The target was a PEP-CTERM protein-sorting domain-containing protein from Methylobacillus.

Target sequence: MKKLLNAVKYLLVALTFSGTMAAQAAPVFEVDAATTIPGIYKYNVALLAGDYTLTLEDVDSSFSWLGVTIGQGAAQFGSLNLLGDVDEGILSFSIADTGIYTALLFAQGGVGPVNLVIAAIPEPEMAAMLLAGLGLVTFVARRRRKVS

Starting nanobody, numbered sequentially along the chain: QVQLQESGGGLVQAGGSLRLSCTTSGFTSSINIISWFRQAPGEEREFVGAITLIAGWTDYADSVKGRFTISRDNAKNTFYLQMNSLKTEDTAVYYCAADRGGPFYPRNLEDYDYWGQGTQVTVSS

Computed backbone of the complex, before any changes:
Amino acid sequence: MKKLLNAVKYLLVALTFSGTMAAQAAPVFEVDAATTIPGIYKYNVALLAGDYTLTLEDVDSSFSWLGVTIGQGAAQFGSLNLLGDVDEGILSFSIADTGIYTALLFAQGGVGPVNLVIAAIPEPEMAAMLLAGLGLVTFVARRRRKVS
Amino acid sequence: QVQLQESGGGLVQAGGSLRLSCTTSGFTSSINIISWFRQAPGEEREFVGAITLIAGWTDYADSVKGRFTISRDNAKNTFYLQMNSLKTEDTAVYYCAADRGGPFYPRNLEDYDYWGQGTQVTVSS
């Protein structure tokens, strides 16, 4: 790992490695502590094919019912319902086809801040392929120096 | 082609009940919400209630909560507005509407691109 990080440091691995790290750390979609009144809210979410987590939080325990679905047209890929004293939930779901998806948020029985987070789960093979590709580029660059 | 058509309006006495229907066709994958609005003479069109197509979640205006119920036919082409304990203030033309896709708040009438022609409900005292 340290040698690989040093080897790709020159290529601003931060761009590609930060892309990999950002995918692990940064959400694909986020509603951050938004004050929410009772109602239904619709969000369009662009998703690549892959695996995701969806986290829903009733931050101040404000709602009797807080729910979310992630779907496309008639298809539903995941659903959470936070009823009564339940203030947080998480689920995992998979997307087969890259496209635009819909998150529907439902809030009832209160007013308060809501967190909704969709985050990608990186594919191990993609991460390995990316690191191998960066290693190959670094190796080629080192070989050119020796020959010169 | 998205199409919506209301039916079931009419004259009813205060305290009575009426069920409106909204027949739909041509829905795209971007349509997720069906709503009912109403418009009294000289007033702006106002939100009555909404239902999500998949989960069946509903939301209602405060003025109709506990009296009005939105439901969907299992055949999935028809949505109903069951109106109970009707008041003279409920007299209006009732419209069903479908969302336009994209970011959306169901209570905001400007977030709907698809509308029915409306059906008159008259509540007499």

All structures and binding outcomes were predicted by computation; none was measured.

The first candidate combined A50M in CDR2 with R107D in CDR3. Ala50 had only grazed target Ile40, and Arg107 target Pro38. Versus the starting design, the pair was predicted to bind worse. No reliable bound structure emerged, and such faint original contacts did not explain the loss.

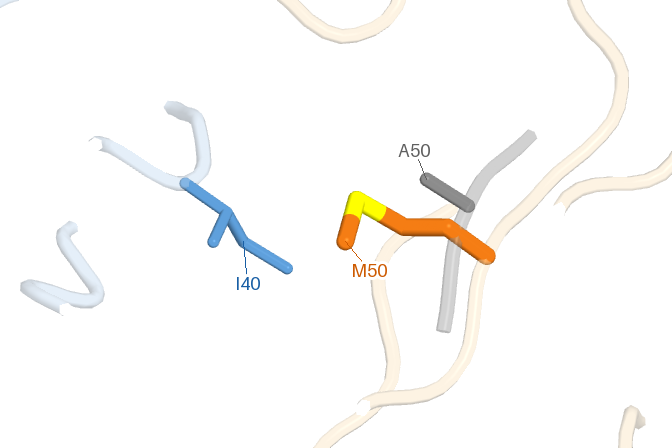
A50M beside target Ile40, with the old side chain in gray, the new in orange and the target in blue. These views use one predicted model apiece and draw its polar contacts as dashes; the text counts only contacts that most of the models share.

The next candidate carried W57V and Y105F. In CDR2, Trp57 had lain across the target's strand residues Trp65, Gly67, Val68, Thr69, Leu104 and Phe106, while Tyr105 in CDR3 met target Tyr41. Modelling suggested that the edits hindered recognition. The binding mode was uncertain, but valine was probably too small to cover the same surface.

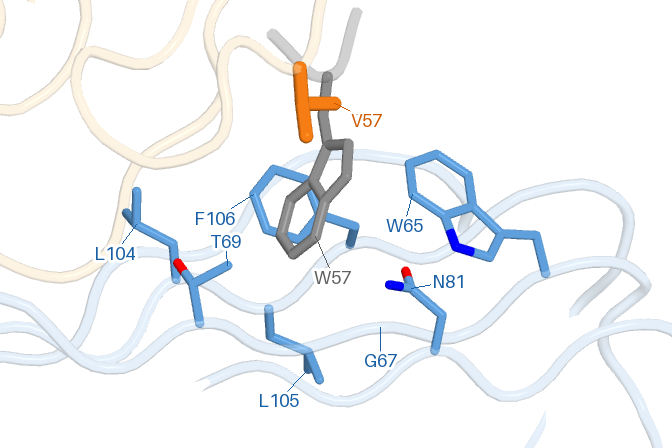
W57V near target Trp65, Thr69, Leu104 and Phe106.

I54M and G101P were tried together. Ile54 in CDR2 had rested against target Ala74 and Gln76, and Gly101 in CDR3 had skimmed target Lys42 and Asn44. This variant was predicted to be a far better binder than the start and became the current lead. Met54 kept the old contacts and added target Thr69, Ile70, Gly71, Ala75, Thr102 and Leu104, while binder Leu53 met target Ala74. The longer, unbranched methionine apparently reached farther across the strands. Pro101 added no contact but may have stiffened its loop, so the credit could not be divided.

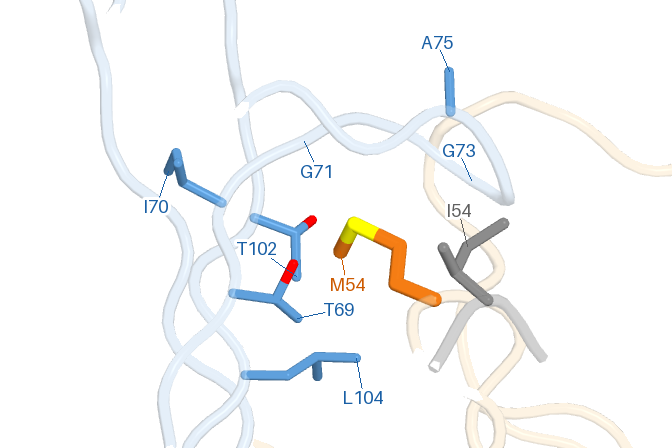
I54M among target Thr69, Gly71, Thr102 and Leu104.

M54I and W57F then altered both Met54, over target Thr69 and Gly71, and Trp57, against target Trp65 and Phe106. The modelled interface was plausibly far less stable than the current lead's. No dependable pose was found; both shorter side chains may have left strand surface uncovered.

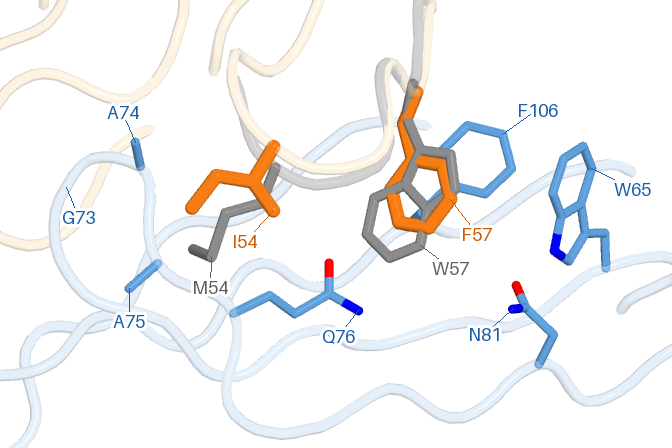
M54I and W57F near target Trp65, Ala74, Gln76 and Phe106.

Another candidate paired T52Q with R100W. Thr52 in CDR2 had sat against target Ile40 and Leu104, and Arg100 in CDR3 had hydrogen-bonded through its backbone to target Lys42. Relative to the current lead, the computed interaction was much weaker. The binder could not be placed with confidence, perhaps because glutamine was too long and polar for that hydrophobic spot, or tryptophan disturbed CDR3.

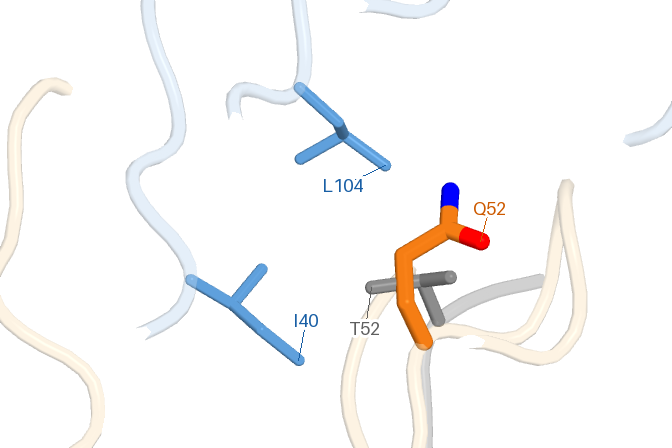
T52Q beside target Ile40 and Leu104.

N32D and D99H changed the partners of target Lys42. Asn32 in CDR1 had hydrogen-bonded to it and to target Thr102, while Asp99 in CDR3 supplied a salt bridge. The predicted effect was a much looser hold. Although the geometry was unresolved, a mostly neutral histidine would forfeit the salt bridge, and the new aspartate apparently did not compensate.

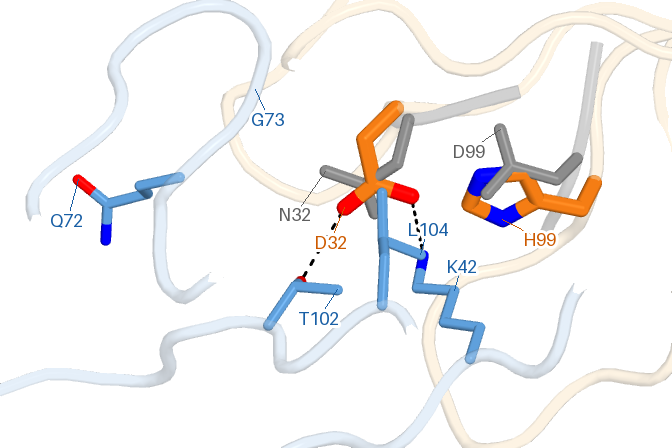
N32D and D99H around target Lys42, Thr102 and Leu104.

I31T and N32Y both lay in CDR1, where Ile31 had brushed target Gly73 and Asn32 had engaged target Lys42, Thr102 and Leu104. The pair was expected to bind far worse than the current lead. No trustworthy complex resulted, though a tyrosine ring seemed unlikely to fit asparagine's small polar niche.

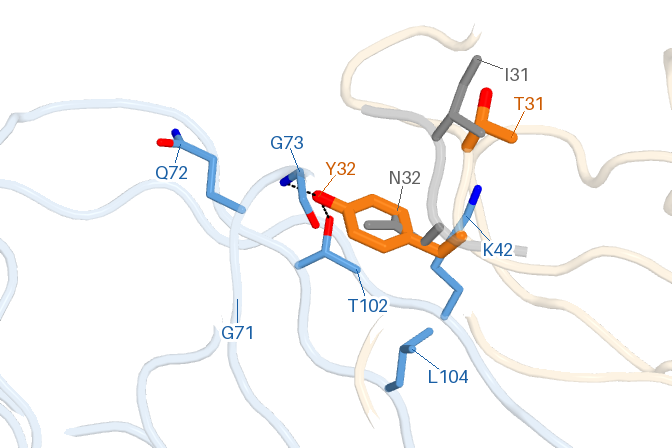
N32Y and I31T near target Lys42, Gly73 and Thr102.

S29H was combined with D99Q. Ser29 in CDR1 had touched target Gln72 and shared a backbone hydrogen bond with target Gly73; Asp99 had paired with target Lys42. Modelling suggested greatly impaired recognition, with no clear bound arrangement. Glutamine lacked the charge for a salt bridge, and histidine may have crowded the target loop.

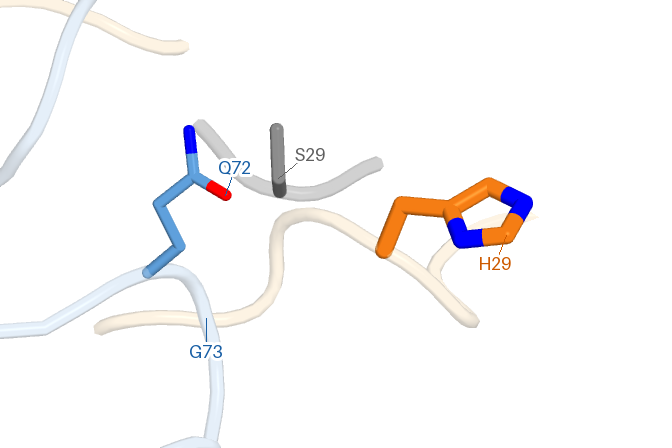
S29H beside target Gln72 and Gly73, with the variant laid onto the earlier design's pose.

S30D and D99W also surrounded target Lys42, which had been held by a backbone hydrogen bond from Ser30 and by the charge of Asp99. The variant was predicted to be a far worse binder. Its placement was uncertain, but every replacement of Asp99 had removed the carboxylate, making the lost salt bridge a plausible common cause.

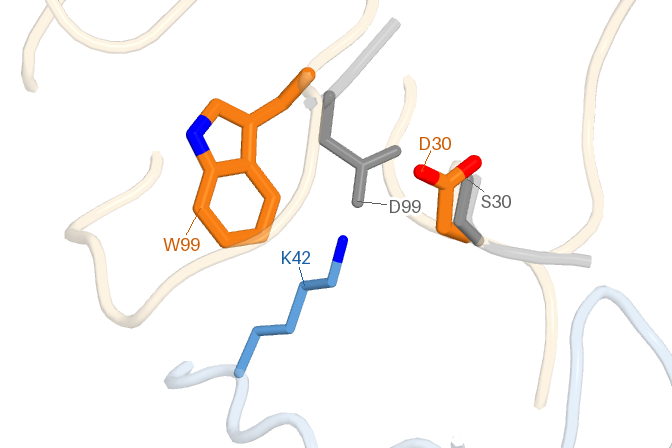
D99W and S30D around target Lys42.

M54L and R100I replaced Met54, spread over the target strands around Thr69, and Arg100, whose backbone bonded to target Lys42. The computed interface appeared far less stable. Ile100 kept the backbone bond, but Leu54 touched only target Ala74, and binder Leu53 lost its contact there. Branched leucine probably could not follow methionine's path, suggesting that hydrophobicity alone was insufficient.

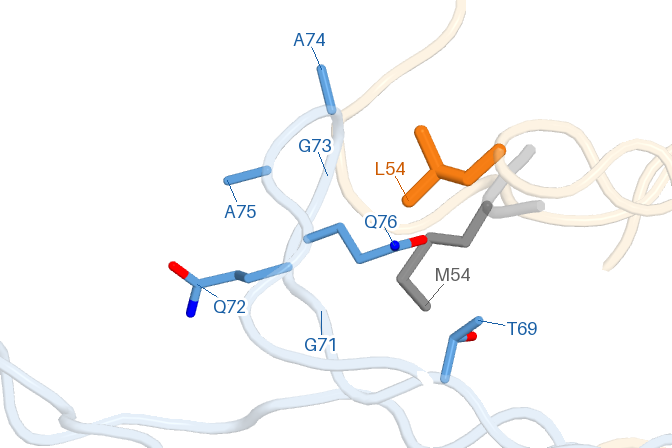
M54L near target Thr69, Gly71, Ala74 and Gln76.

T52V and P106W converged on target Ile40, which Thr52 and the CDR3 residue Pro106 had both contacted. Relative to the current lead, the predicted interaction was much weaker. Trp106 extended to target Pro38 and Gly39, and other contacts appeared, including a hydrogen bond from binder Asp59 to target Gln108. However, Val52 lost target Leu104, binder Asn32 lost its bond to target Thr102, and binder Leu53 and Met54 shed packing. The bulky indole may have shifted the binder away from more valuable contacts.

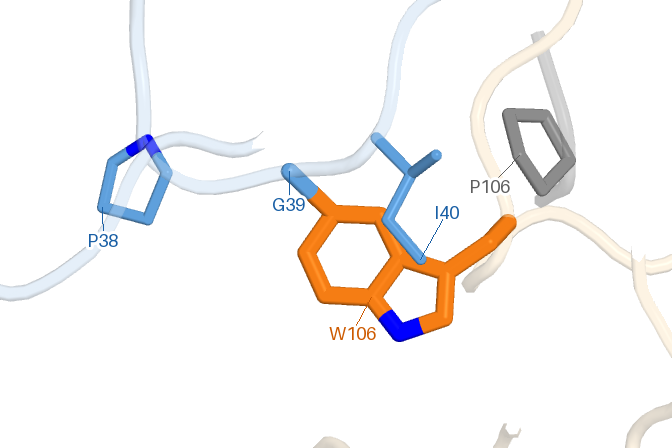
P106W beside target Pro38, Gly39 and Ile40.

M54Q and F104V came next. Met54 had covered the patch around target Thr69, and binder Phe104 in CDR3 had leaned on target Lys42. The predicted hold was tighter, and this candidate became the current lead. Gln54 still lay against target Thr69, Gly71 and Leu104 but added hydrogen bonds to Thr69 and the target Gly73 backbone. Val104 kept contact with Lys42 and formed a backbone-to-backbone bond with it. Glutamine seemed to offer methionine's reach with a useful polar tip, although either edit could have driven the gain.

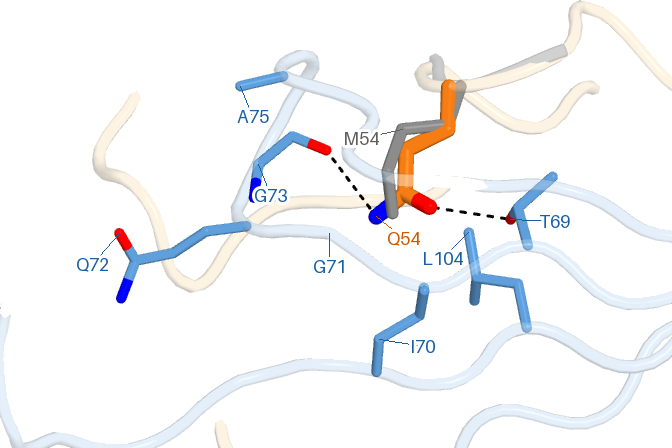
M54Q among target Thr69, Gly71, Gly73 and Leu104, with the old binder laid onto the new pose.

P103G and V104Y edited neighbours in CDR3. Pro103 had scarcely reached target Lys42, whereas Val104 had both packed and bonded with it. Versus the current lead, the pair was predicted to bind far better, and both edits were carried forward. Tyr104 retained the backbone bond and settled against target Tyr43, while Gly103 stayed marginal. Binder Ser30 and Asn32 lost their hydrogen bonds to Lys42. Aromatic packing, perhaps eased by glycine's flexibility, may have outweighed those losses.

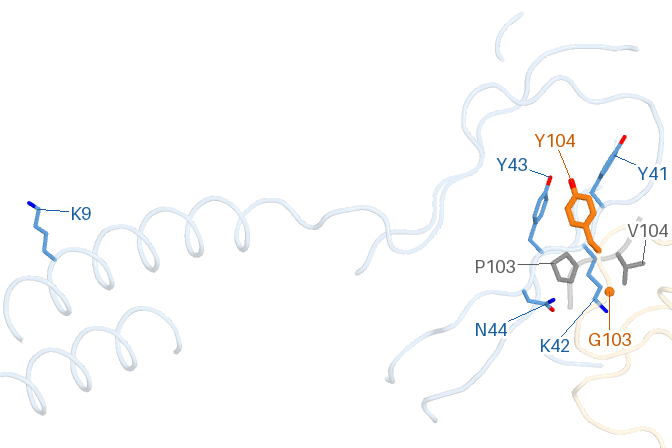
V104Y and P103G along target Tyr41, Lys42, Tyr43 and Asn44.

T52N and Q54I returned to CDR2, where Thr52 had contacted target Ile40 and Leu104, and Gln54 had bonded to target Thr69 and Gly73. Modelling suggested that the edits severely hindered recognition and gave no convincing pose. Isoleucine could not make glutamine's side-chain hydrogen bonds, and asparagine probably suited its hydrophobic neighbours poorly.

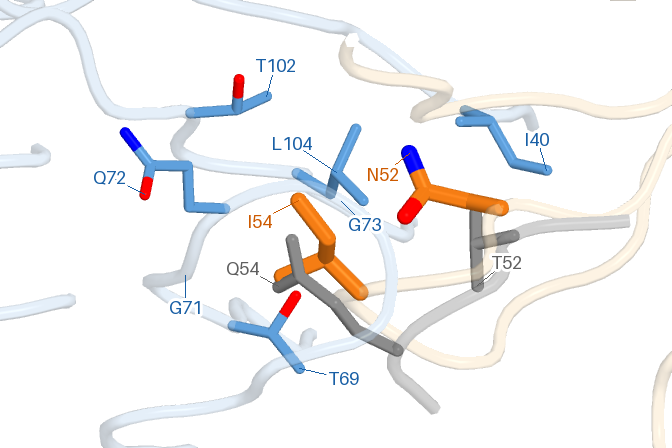
Q54I and T52N near target Ile40, Thr69, Gly73 and Leu104, with the variant laid onto the earlier design's pose.

I31H was tested with Y105V. Ile31 had lightly touched target Gly73 and Ala74, and Tyr105 had rested on target Tyr41. The variant was computed to be a worse binder than the current lead. His31 remained peripheral, but Val105 made no lasting contact and binder Tyr104 lost target Tyr43. The adjacent binder tyrosines may therefore have supported each other's packing.

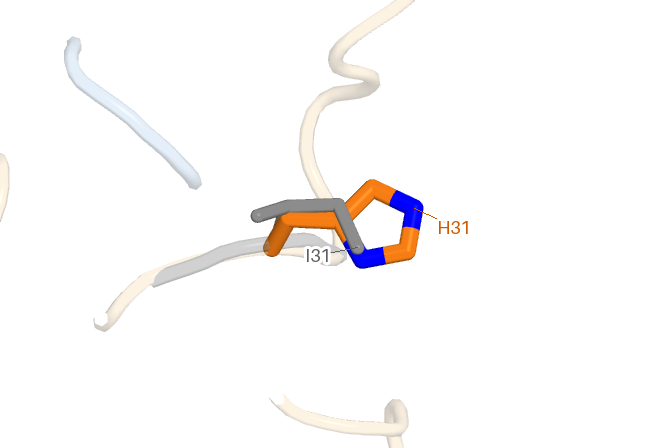
I31H, with no target residue close enough to be drawn.

Q54I and W57G replaced the amide bonded to target Thr69 and Gly73 and the indole spanning target Trp65 and Phe106. The predicted interface was plausibly much less stable. New contacts could not be assigned, but losing both the hydrogen bonds and a broad aromatic face was a likely cause.

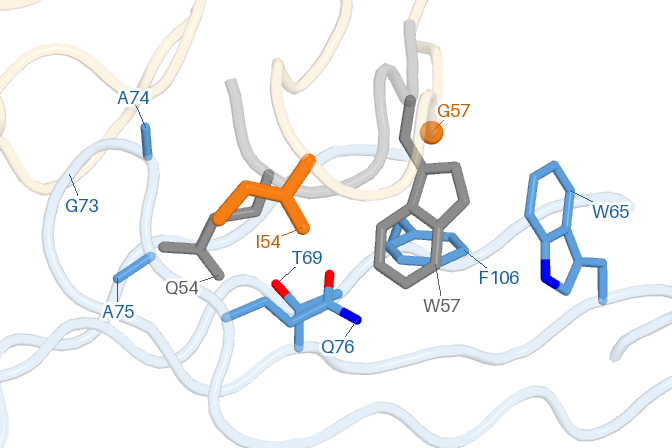
Q54I and W57G near target Trp65, Thr69, Gly73 and Phe106.

T52V and W57I changed Thr52, beside target Ile40 and Leu104, and Trp57, across the strands bearing target Trp65 and Phe106. The interaction was predicted to be much weaker than the current lead's. Val52 kept its contacts and added target Phe106, but Ile57 reached only Trp65 and Phe106. Binder Gln54 lost its packing against target Thr69 and its bond to target Gly73, and binder Asn32 left target Leu104. Tryptophan may thus have helped seat its neighbours, although valine's share was not isolated.

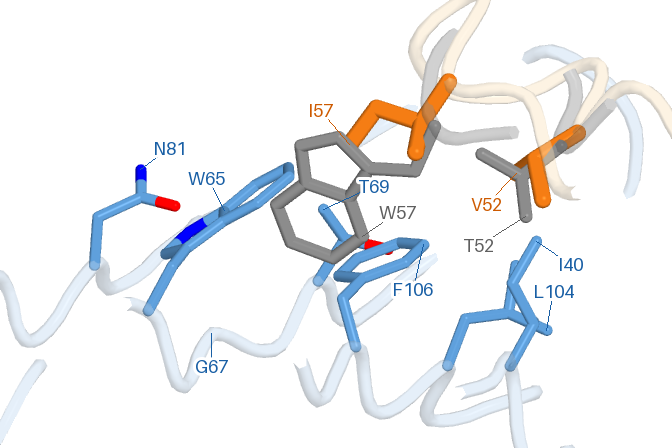
W57I and T52V among target Ile40, Trp65, Leu104 and Phe106.

The best design overall was the candidate that introduced P103G and V104Y. It differed from the start by I54Q, G101P, P103G and F104Y and was predicted to bind far better, with a confidently modelled interface.

Final sequence: QVQLQESGGGLVQAGGSLRLSCTTSGFTSSINIISWFRQAPGEEREFVGAITLQAGWTDYADSVKGRFTISRDNAKNTFYLQMNSLKTEDTAVYYCAADRPGGYYPRNLEDYDYWGQGTQVTVSS

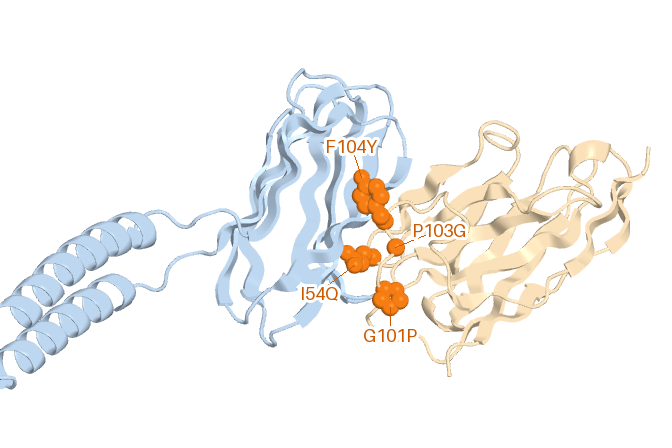
The whole final complex, with the target pale blue, the binder pale orange and side chains that differ from the start as orange spheres.

The predictions favored a binder that covered the target's strands with aromatic rings and anchored itself with well-placed polar groups, although the paired edits left each position's role an inference. In CDR2, that meant a small threonine at 52, a broad tryptophan at 57 and a long, flexible side chain at 54, preferably glutamine bonding to target Thr69 and Gly73. In CDR1, Ser29 and Asn32 supplied compact hydrogen-bonding partners around target Gly73 and Thr102. In CDR3, the favored design placed an acidic residue at 99 against target Lys42, tyrosines at 104 and 105 against target Tyr43 and Tyr41, and a compact proline at 106 against target Ile40, with Pro101 and Gly103 possibly shaping the loop.

The predictions disfavored candidates with isoleucine or leucine at 54, a smaller residue at 57, no negative charge at 99, replacements for Asn32, Thr52 or Tyr105, or added bulk at 106. Extra contacts at the rim were not predicted to help when the central ones were disturbed.